This walkthrough follows a small designed protein, a minibinder of 88 residues, as mutations are tried on it in turn. Its target is L50E from Enterococcus, and the chain used here may be one domain of that protein. All structures and binding outcomes here are computed from models of the two proteins together, not measured at the bench.

Target sequence: MENYFSNFSLEDQNFMIDFLLSEGNISRMCKKGYSYSKVKKKLQCINEKIGKDRYTEDALKVYLDILVSEDILFPEIASLIYKKHKGAL

Starting design: NSFSDFVRRLRELKESGPSAEEIIEALGSFDPRLGETARELKLSLTQLKHVARTFIIIKSIEELFGIKFSKSEEDASEFLINIIKAVA

Folding the sequences together gives this model.
Amino acid sequence: MENYFSNFSLEDQNFMIDFLLSEGNISRMCKKGYSYSKVKKKLQCINEKIGKDRYTEDALKVYLDILVSEDILFPEIASLIYKKHKGAL
Amino acid sequence: NSFSDFVRRLRELKESGPSAEEIIEALGSFDPRLGETARELKLSLTQLKHVARTFIIIKSIEELFGIKFSKSEEDASEFLINIIKAVA
């Protein structure tokens, strides 16, 4: 079981990881084989799915855990980001 | 969005292979307290790059999830200062 985003398809999970690794740069996403239009459509679809469901806390937690496991974020920083989100609610 | 403009600068700066001073100056352009905190904690170039990358990642999460972590520029500055302190 390698799926950390329980409510997203594998394709959408791969897109979210690619977007992070591209640091949110659409031109870098294009170098990974996406078109500008596909990137914009994926972001819109993901935003709408998150906005219609109560996924935000669970999805954010999974995403942060992935970033920690990949040594992209320190665990302490991931905790601060998660706590910031919780406090904004 | 001041945070959005700030992160755009950080993304561009990262492409140029910045010095520690260049990163500190960029931090100060958002809020002088960010640069001051980085200097007081004597962050290395490696730590400063991690700070910049972390801020870029925070914005990328906002874009991906359609959320904002901070309600005002002051709230953002306080949050970002806490991130800088955690890198130290």

The starting design sits mainly through its helix 4. There L64 packs on the target's M16, F19, I46 and Y63, and F65 on the target's I50, A59, L60 and Y63. Helix 1 reaches a more polar edge: R11's side chain hydrogen-bonds to the backbone of the target's E23, K14 forms a salt bridge with E23, and E15 pairs with the target's R28. Beyond helix 4, F69 in a loop and F79 in helix 5 lie against the target's I81 and K84. Each trial below changes the best design so far.

Q: Trial 1 makes R11→A + K14→F on helix 1 and R53→K + I61→Y on helix 4. Does the larger ring at 61 pay for the changes on helix 1?

A: No, this is a poorer predicted binder, and the starting design stays the best so far. Y61 packs on the target's L60 and Y63 and hydrogen-bonds to the backbone of T56 and L60, while K53 gains a salt bridge with the target's E23. But A11 and F14 make no steady contact, so both of helix 1's links to E23 go. The likely cost is that lost polar grip, though the four mutations can't be separated.

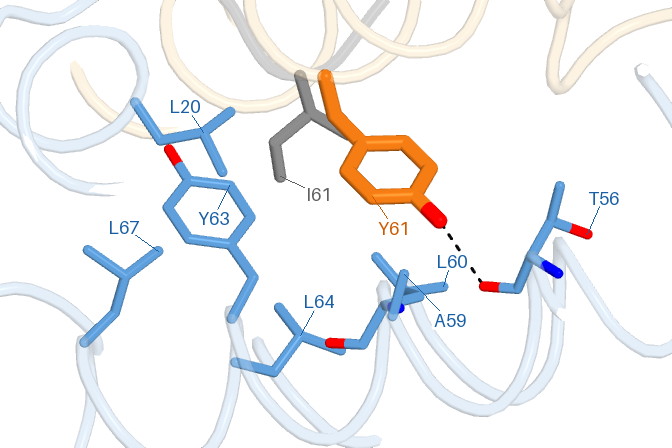
I61→Y near the target's T56, L60 and Y63, with the old side chain in gray, the new one in orange and the target's residues in blue. Each close-up shows one of several predicted models, with close polar atoms joined by dashes; the text goes by what most predictions agree on, which may be fewer bonds.

Q: Trial 2 trims and reshapes the middle of the interface: E63→P + L64→V + F65→V on helix 4, and F69→Y in the loop after it. Can smaller side chains fill the same space?

A: The calculation strongly disfavors this set, so nothing is carried forward. V64 keeps the target's F19 and Y63 but loses M16 and I46. V65 keeps A59 and L60 but loses I50 and Y63, and Y69 touches only I81 where F69 also reached K84 and H85. Valine is probably too small to fill this greasy surface, although proline within a helix may also do harm.

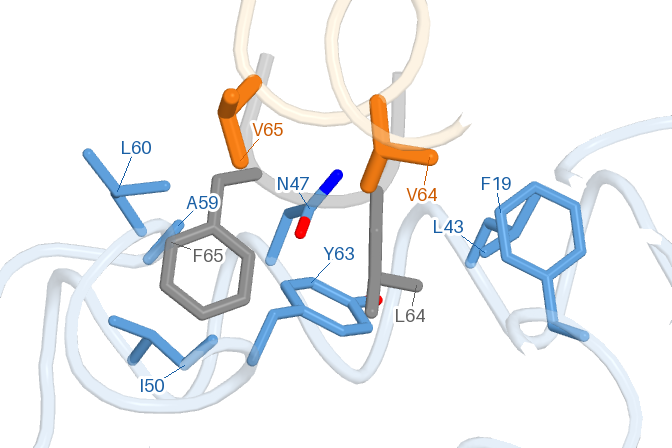
L64→V and F65→V beside the target's F19, I50, A59, L60 and Y63.

Q: Trial 3 combines E15→Q on helix 1 with I61→P + F65→L on helix 4. Is leucine a fair stand-in for phenylalanine here?

A: The set comes out as a far poorer predicted binder, and the starting design remains the best so far. The model finds no placement it trusts, so the new contacts can't be read. At stake were E15's salt bridge with the target's R28, I61's packing on Y63 and F65's broad packing. Proline tends to disrupt helices, which makes P61 a plausible culprit, but leucine gets no separate test.

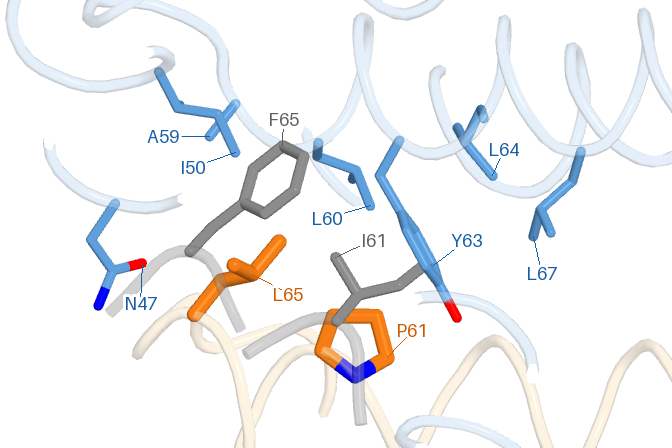
I61→P and F65→L near the target's I50, A59, L60 and Y63.

Q: Trial 4 makes I57→L + I58→V + F65→N on helix 4 and F79→H on helix 5. What happens when two aromatic residues give way to more polar ones?

A: Predicted binding falls sharply, and the set is dropped. Again no reliable placement emerges. In the best design so far, F65 packs on the target's I50, A59, L60 and Y63, while F79 packs on I81 and K84. Asparagine is polar and a poor match for that greasy patch, which probably contributes to the result.

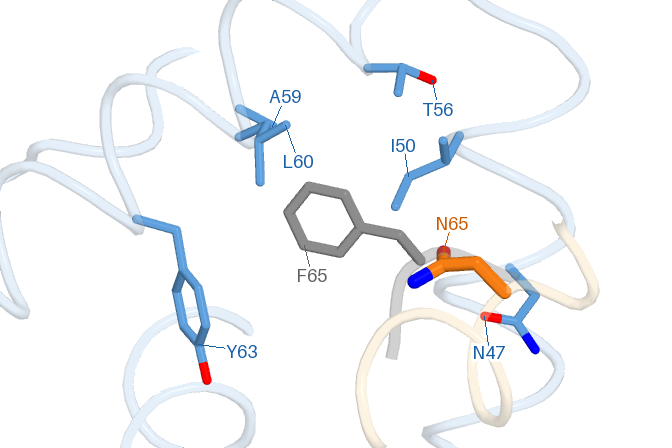
F65→N, laid onto the earlier design's pose, near the target's I50, A59, L60 and Y63.

Q: Trial 5 makes K14→Y on helix 1, R53→H on helix 4 and N82→A on helix 5. Do these edge positions matter much?

A: Taken together, hardly: the result is about level with the best design so far, which is kept. Y14 only grazes the target's E23, losing the salt bridge K14 made. H53 gives up packing on I72 but packs on E23 and hydrogen-bonds to it. That new polar contact may offset the lost one, leaving the balance nearly unchanged.

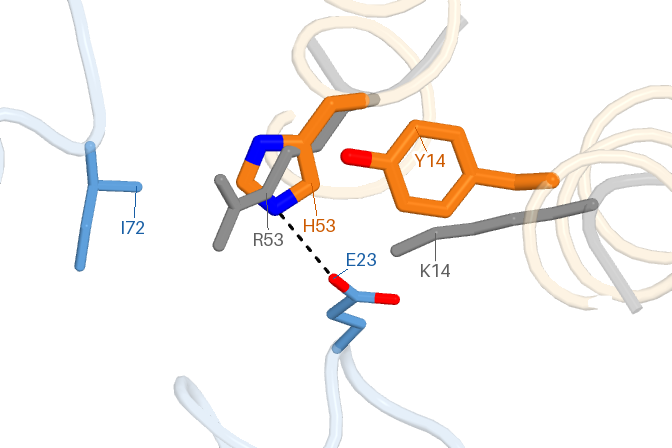
K14→Y and R53→H near the target's E23 and I72.

Q: Trial 6 makes K14→M on helix 1, T54→G + F65→M on helix 4 and S70→A in the loop. Can flexible methionine replace the ring at 65?

A: This set is a better predicted binder, and all four mutations are carried forward. M65 packs on the target's T56, L60 and Y63, giving up I50 and A59. M14 makes no steady contact, so the salt bridge with E23 is gone, yet I57 now also packs on E23 and L67, and F79 adds L80. Methionine is still large and greasy, which may be why position 65 accepts it, but the gain belongs to the set.

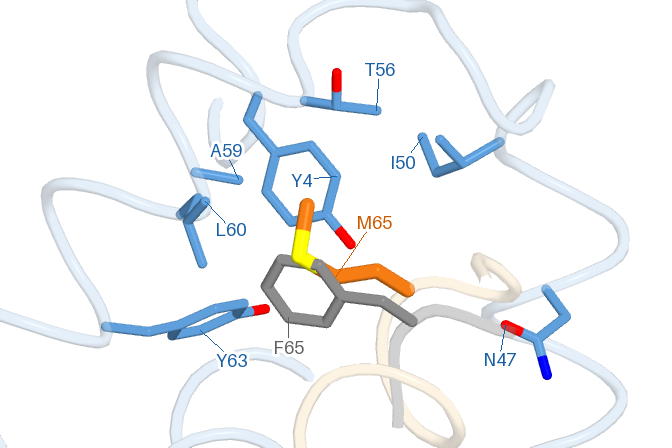
F65→M near the target's I50, T56, A59, L60 and Y63.

Q: Trial 7 makes R11→L on helix 1, G54→S + S60→K on helix 4 and D75→E on helix 5. Would a positive charge at 60 suit a spot beside the target's E23?

A: The calculation disfavors it by a wide margin, and the trial 6 design stays the best so far. K60 packs on the target's E23 and G24 but loses the side-chain hydrogen bonds that S60 made to their backbone. L11 makes no steady contact, and R53 loses its salt bridge with E23. E75 keeps D75's salt bridge with the target's K84. The loss of polar contacts around E23 is the likeliest reason.

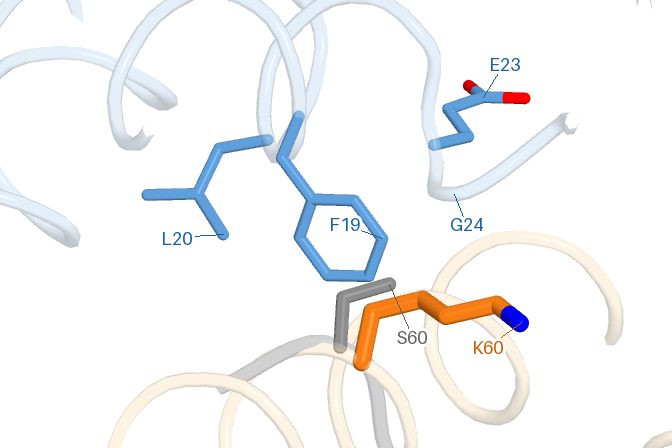
S60→K beside the target's F19, L20, E23 and G24.

Q: Trial 8 makes E15→V on helix 1, E63→M + L64→I on helix 4 and V87→L on helix 5. Does more grease help?

A: It doesn't; this is a much poorer predicted binder and is set aside. No dependable pose comes out, so only the old contacts can guide us. E15 had a hydrogen bond to the target's N25 and a salt bridge with R28, and valine can make neither with its side chain. That may matter, though the other three mutations could be to blame too.

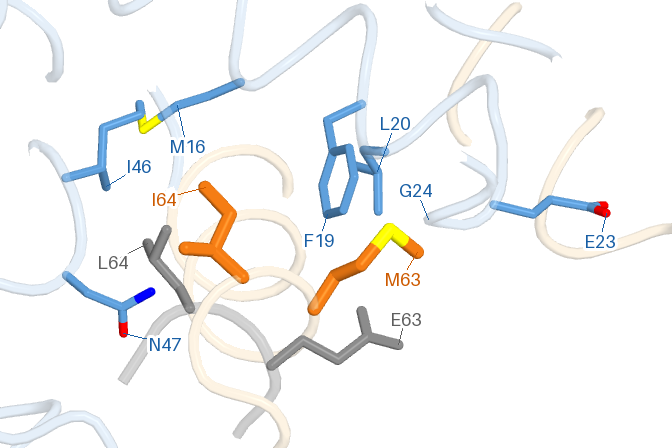
E63→M and L64→I near the target's M16, F19, L20 and N47.

Q: Trial 9 is gentler: R11→K on helix 1, L64→I on helix 4 and I67→L in the loop. Are such close relatives interchangeable?

A: Not on this evidence: the set is a poorer predicted binder, and the best design so far is unchanged. K11 still hydrogen-bonds to the backbone of the target's G24 but loses E23. I64 swaps packing on L20 for L43, and L67 gains H85. Elsewhere, I57 loses E23 and L67, and E63's backbone loses its hydrogen bond to N47. Isoleucine's different shape may fit less well at 64.

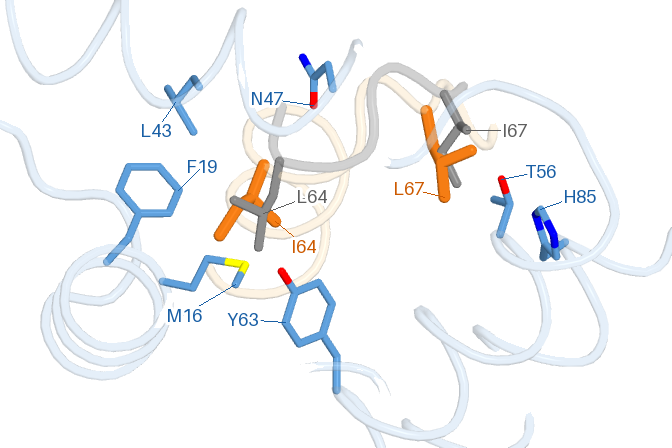
L64→I and I67→L near the target's F19, L43, Y63 and H85.

Q: Trial 10 makes L27→F on helix 2, H50→I on helix 4 and K71→E in the loop. Which of these can the target even feel?

A: The set is favored by the calculation, and all three mutations join the best design so far. Only position 50 has a steady contact, and it packs on the target's F74 both before and after. Isoleucine is greasier than histidine, so it may suit F74 better. The contacts barely change, however, and don't fully explain the gain.

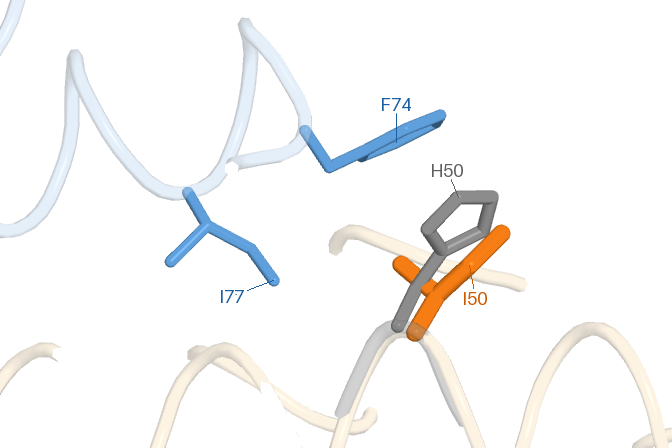
H50→I beside the target's F74 and I77.

Q: Trial 11 makes R11→Y on helix 1, R53→M on helix 4, F69→W in the loop and I83→L on helix 5. Do bigger side chains win more surface?

A: Some do, yet the set is a far poorer predicted binder and isn't kept. Y11 packs on the target's E23, N25 and R28 and hydrogen-bonds to R28, but R11's bond to the E23 backbone is lost. M53 packs on E23 and I72 without R53's salt bridge. L83 adds L80 to I77. W69, by contrast, only brushes K84 and H85, where F69 also packed on L60 and I81; tryptophan may be too bulky there.

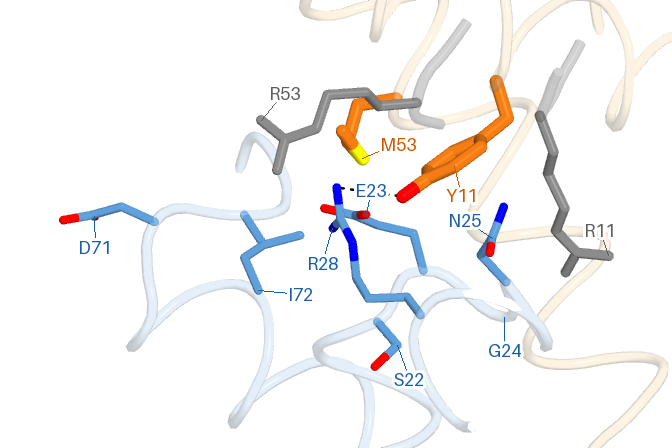
R11→Y and R53→M near the target's E23, N25, R28 and I72.

Q: Trial 12 makes R11→I on helix 1, E63→D on helix 4 and I67→F in the loop. Does keeping the acid at 63 keep the binding?

A: Predicted binding drops steeply, so the trial 10 design remains the best so far. D63 does keep E63's contacts, packing on the target's F19 and a backbone hydrogen bond to N47, and F67 gains H85. I11 merely grazes N25, with R11's hydrogen bond to the E23 backbone gone. Greasy isoleucine can't replace that polar link, though this alone may not account for so large a fall.

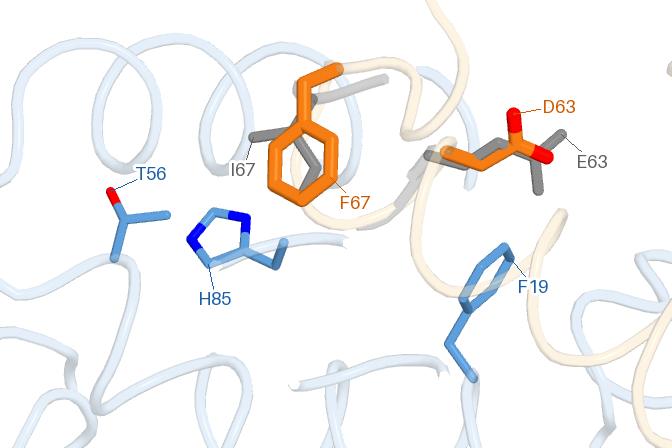
E63→D and I67→F near the target's F19 and H85.

Q: Trial 13 makes E15→Q on helix 1, R53→V + E63→F on helix 4 and V87→L on helix 5. Could a ring at 63 stack up well against the target's F19?

A: It packs there, but the set is a far poorer predicted binder and goes no further. The backbone hydrogen bonds from positions 63 and 66 to the target's N47 both disappear. V53 keeps I72 but loses the salt bridge with E23, and Q15 just touches R28. L87 holds V87's contacts with F74 and I77. Removing charges that pair with the target's own is a likely part of the cost.

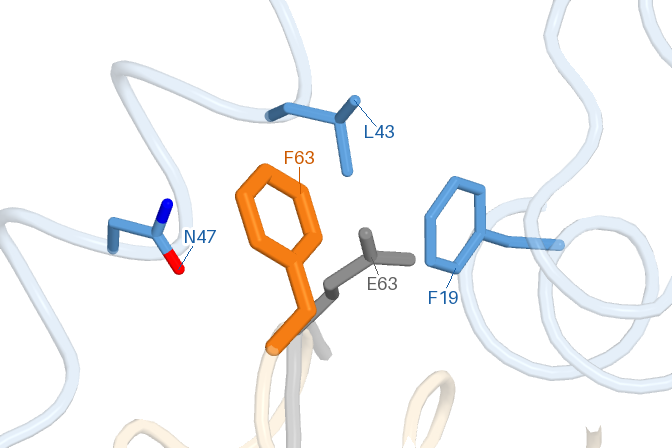
E63→F near the target's F19, L43 and N47.

Q: Trial 14 makes L64→A on helix 4, G66→S in the loop and F79→D + I83→E on helix 5. How much greasy surface can be given up?

A: Not this much, it seems: the calculation strongly disfavors the set, and the best design so far stands. No trustworthy pose is found. Before the change, L64 packs on the target's M16, F19, L20 and Y63, F79 on L80, I81, K84 and L89, and I83 on I77. Small or charged replacements probably can't cover those greasy residues.

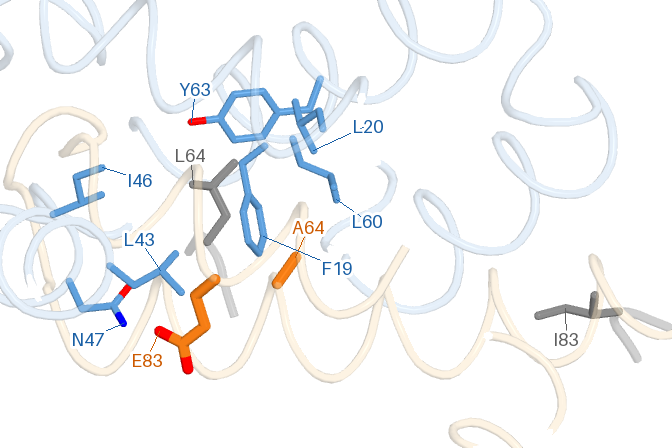
L64→A and I83→E, laid onto the earlier design's pose, near the target's F19, L20 and Y63.

Q: Trial 15 makes F27→I on helix 2, S60→E on helix 4 and N82→D on helix 5. Is a longer side chain at 60 an advantage?

A: It gathers more contacts, but the set is a far poorer predicted binder and isn't adopted. E60 hydrogen-bonds to the backbone of the target's E23 and G24, as S60 did, and packs on F19, L20, E23 and G24. Meanwhile I57 loses E23 and L67, and E63 loses F19. A negative charge placed beside the target's E23 is probably unwelcome.

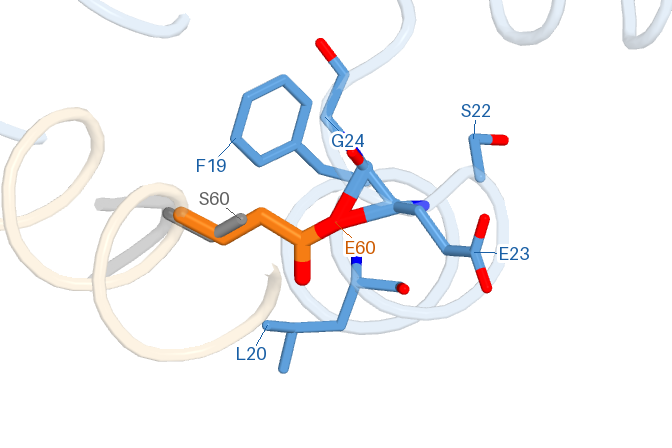
S60→E beside the target's F19, L20, E23 and G24.

Q: Trial 16 makes R11→K on helix 1, S60→N + L64→I on helix 4 and F79→H on helix 5. Do four fairly modest swaps add up?

A: They add up to a much poorer predicted binder, and the best design so far is untouched. The model settles on no reliable pose, so the individual effects are hidden. F79 had packed on the target's L80, I81, K84 and L89, and histidine, being more polar, may suit that mostly greasy patch less.

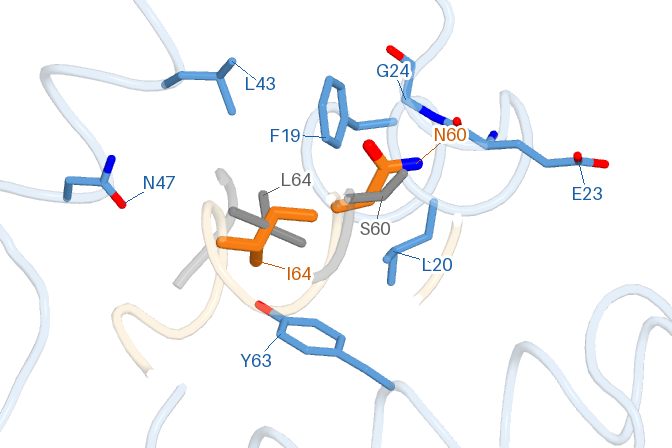
S60→N and L64→I, laid onto the earlier design's pose, near the target's F19, L20, E23 and G24.

Q: Trial 17 makes E15→K on helix 1, G17→E in the next loop and S60→E + L64→K on helix 4. What if charges are swapped in at both the edge and the center?

A: The result is a poorer predicted binder, and the set is not carried forward. K64 packs only on the target's Y63, losing M16, F19 and L20. K15, E17 and E60 make no steady contact, and R11 and R53 lose their links to E23. I61 gains Y63 and I81, and I67 gains H85. A charged lysine is a poor match for the greasy pocket that L64 filled.

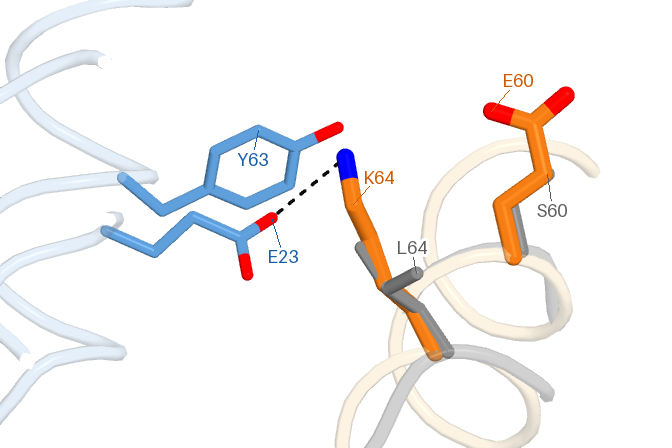
S60→E and L64→K near the target's E23 and Y63, with the old binder laid onto the new pose.

The best design overall is the one from trial 10. It carries K14→M, L27→F, H50→I, T54→G, F65→M, S70→A and K71→E, and is a far better predicted binder than the start.

Final design: NSFSDFVRRLRELMESGPSAEEIIEAFGSFDPRLGETARELKLSLTQLKIVARGFIIIKSIEELMGIKFAESEEDASEFLINIIKAVA

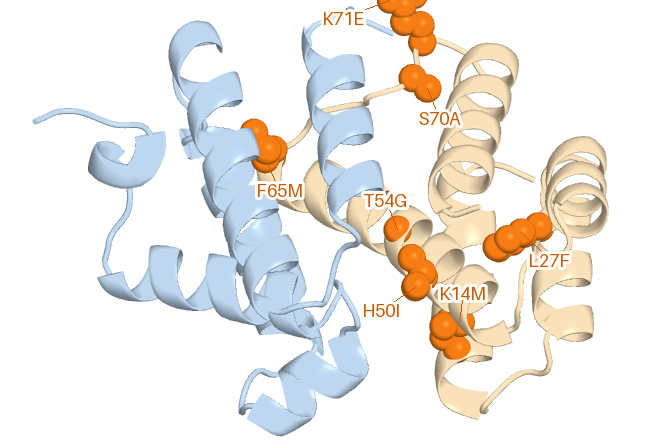
The whole final complex, with the target in pale blue, the binder in pale orange and the side chains that differ from the start as orange spheres.

Q: What does this target want from a binder?

A: The predictions favor a greasy center with a polar rim. At the center, L64 covers the target's M16, F19, L20 and Y63; valine, isoleucine, alanine and lysine there all appear in losing sets. Position 65 wants something large and greasy: methionine is in a winning set, while valine, leucine and asparagine are in losing ones. F69, F79 and I83 extend the greasy contact, and the polar or charged swaps tried at 79 fared badly. Isoleucine at 50 suits the target's F74.

At the rim, keep R11 and S60, whose side chains hydrogen-bond to the target's backbone around E23 and G24, and E15, which pairs with R28. Every replacement tried at these three sits in a losing set. R53 pairs with E23, though histidine there came out about even in its set. E63 is best left alone, since even aspartate, which kept its contacts, came in a losing set. Position 14 is more forgiving.

Avoid proline within helix 4, extra negative charge beside E23, and shrinking or charging the center. Because mutations always came in groups, these are leanings for each position, not proof.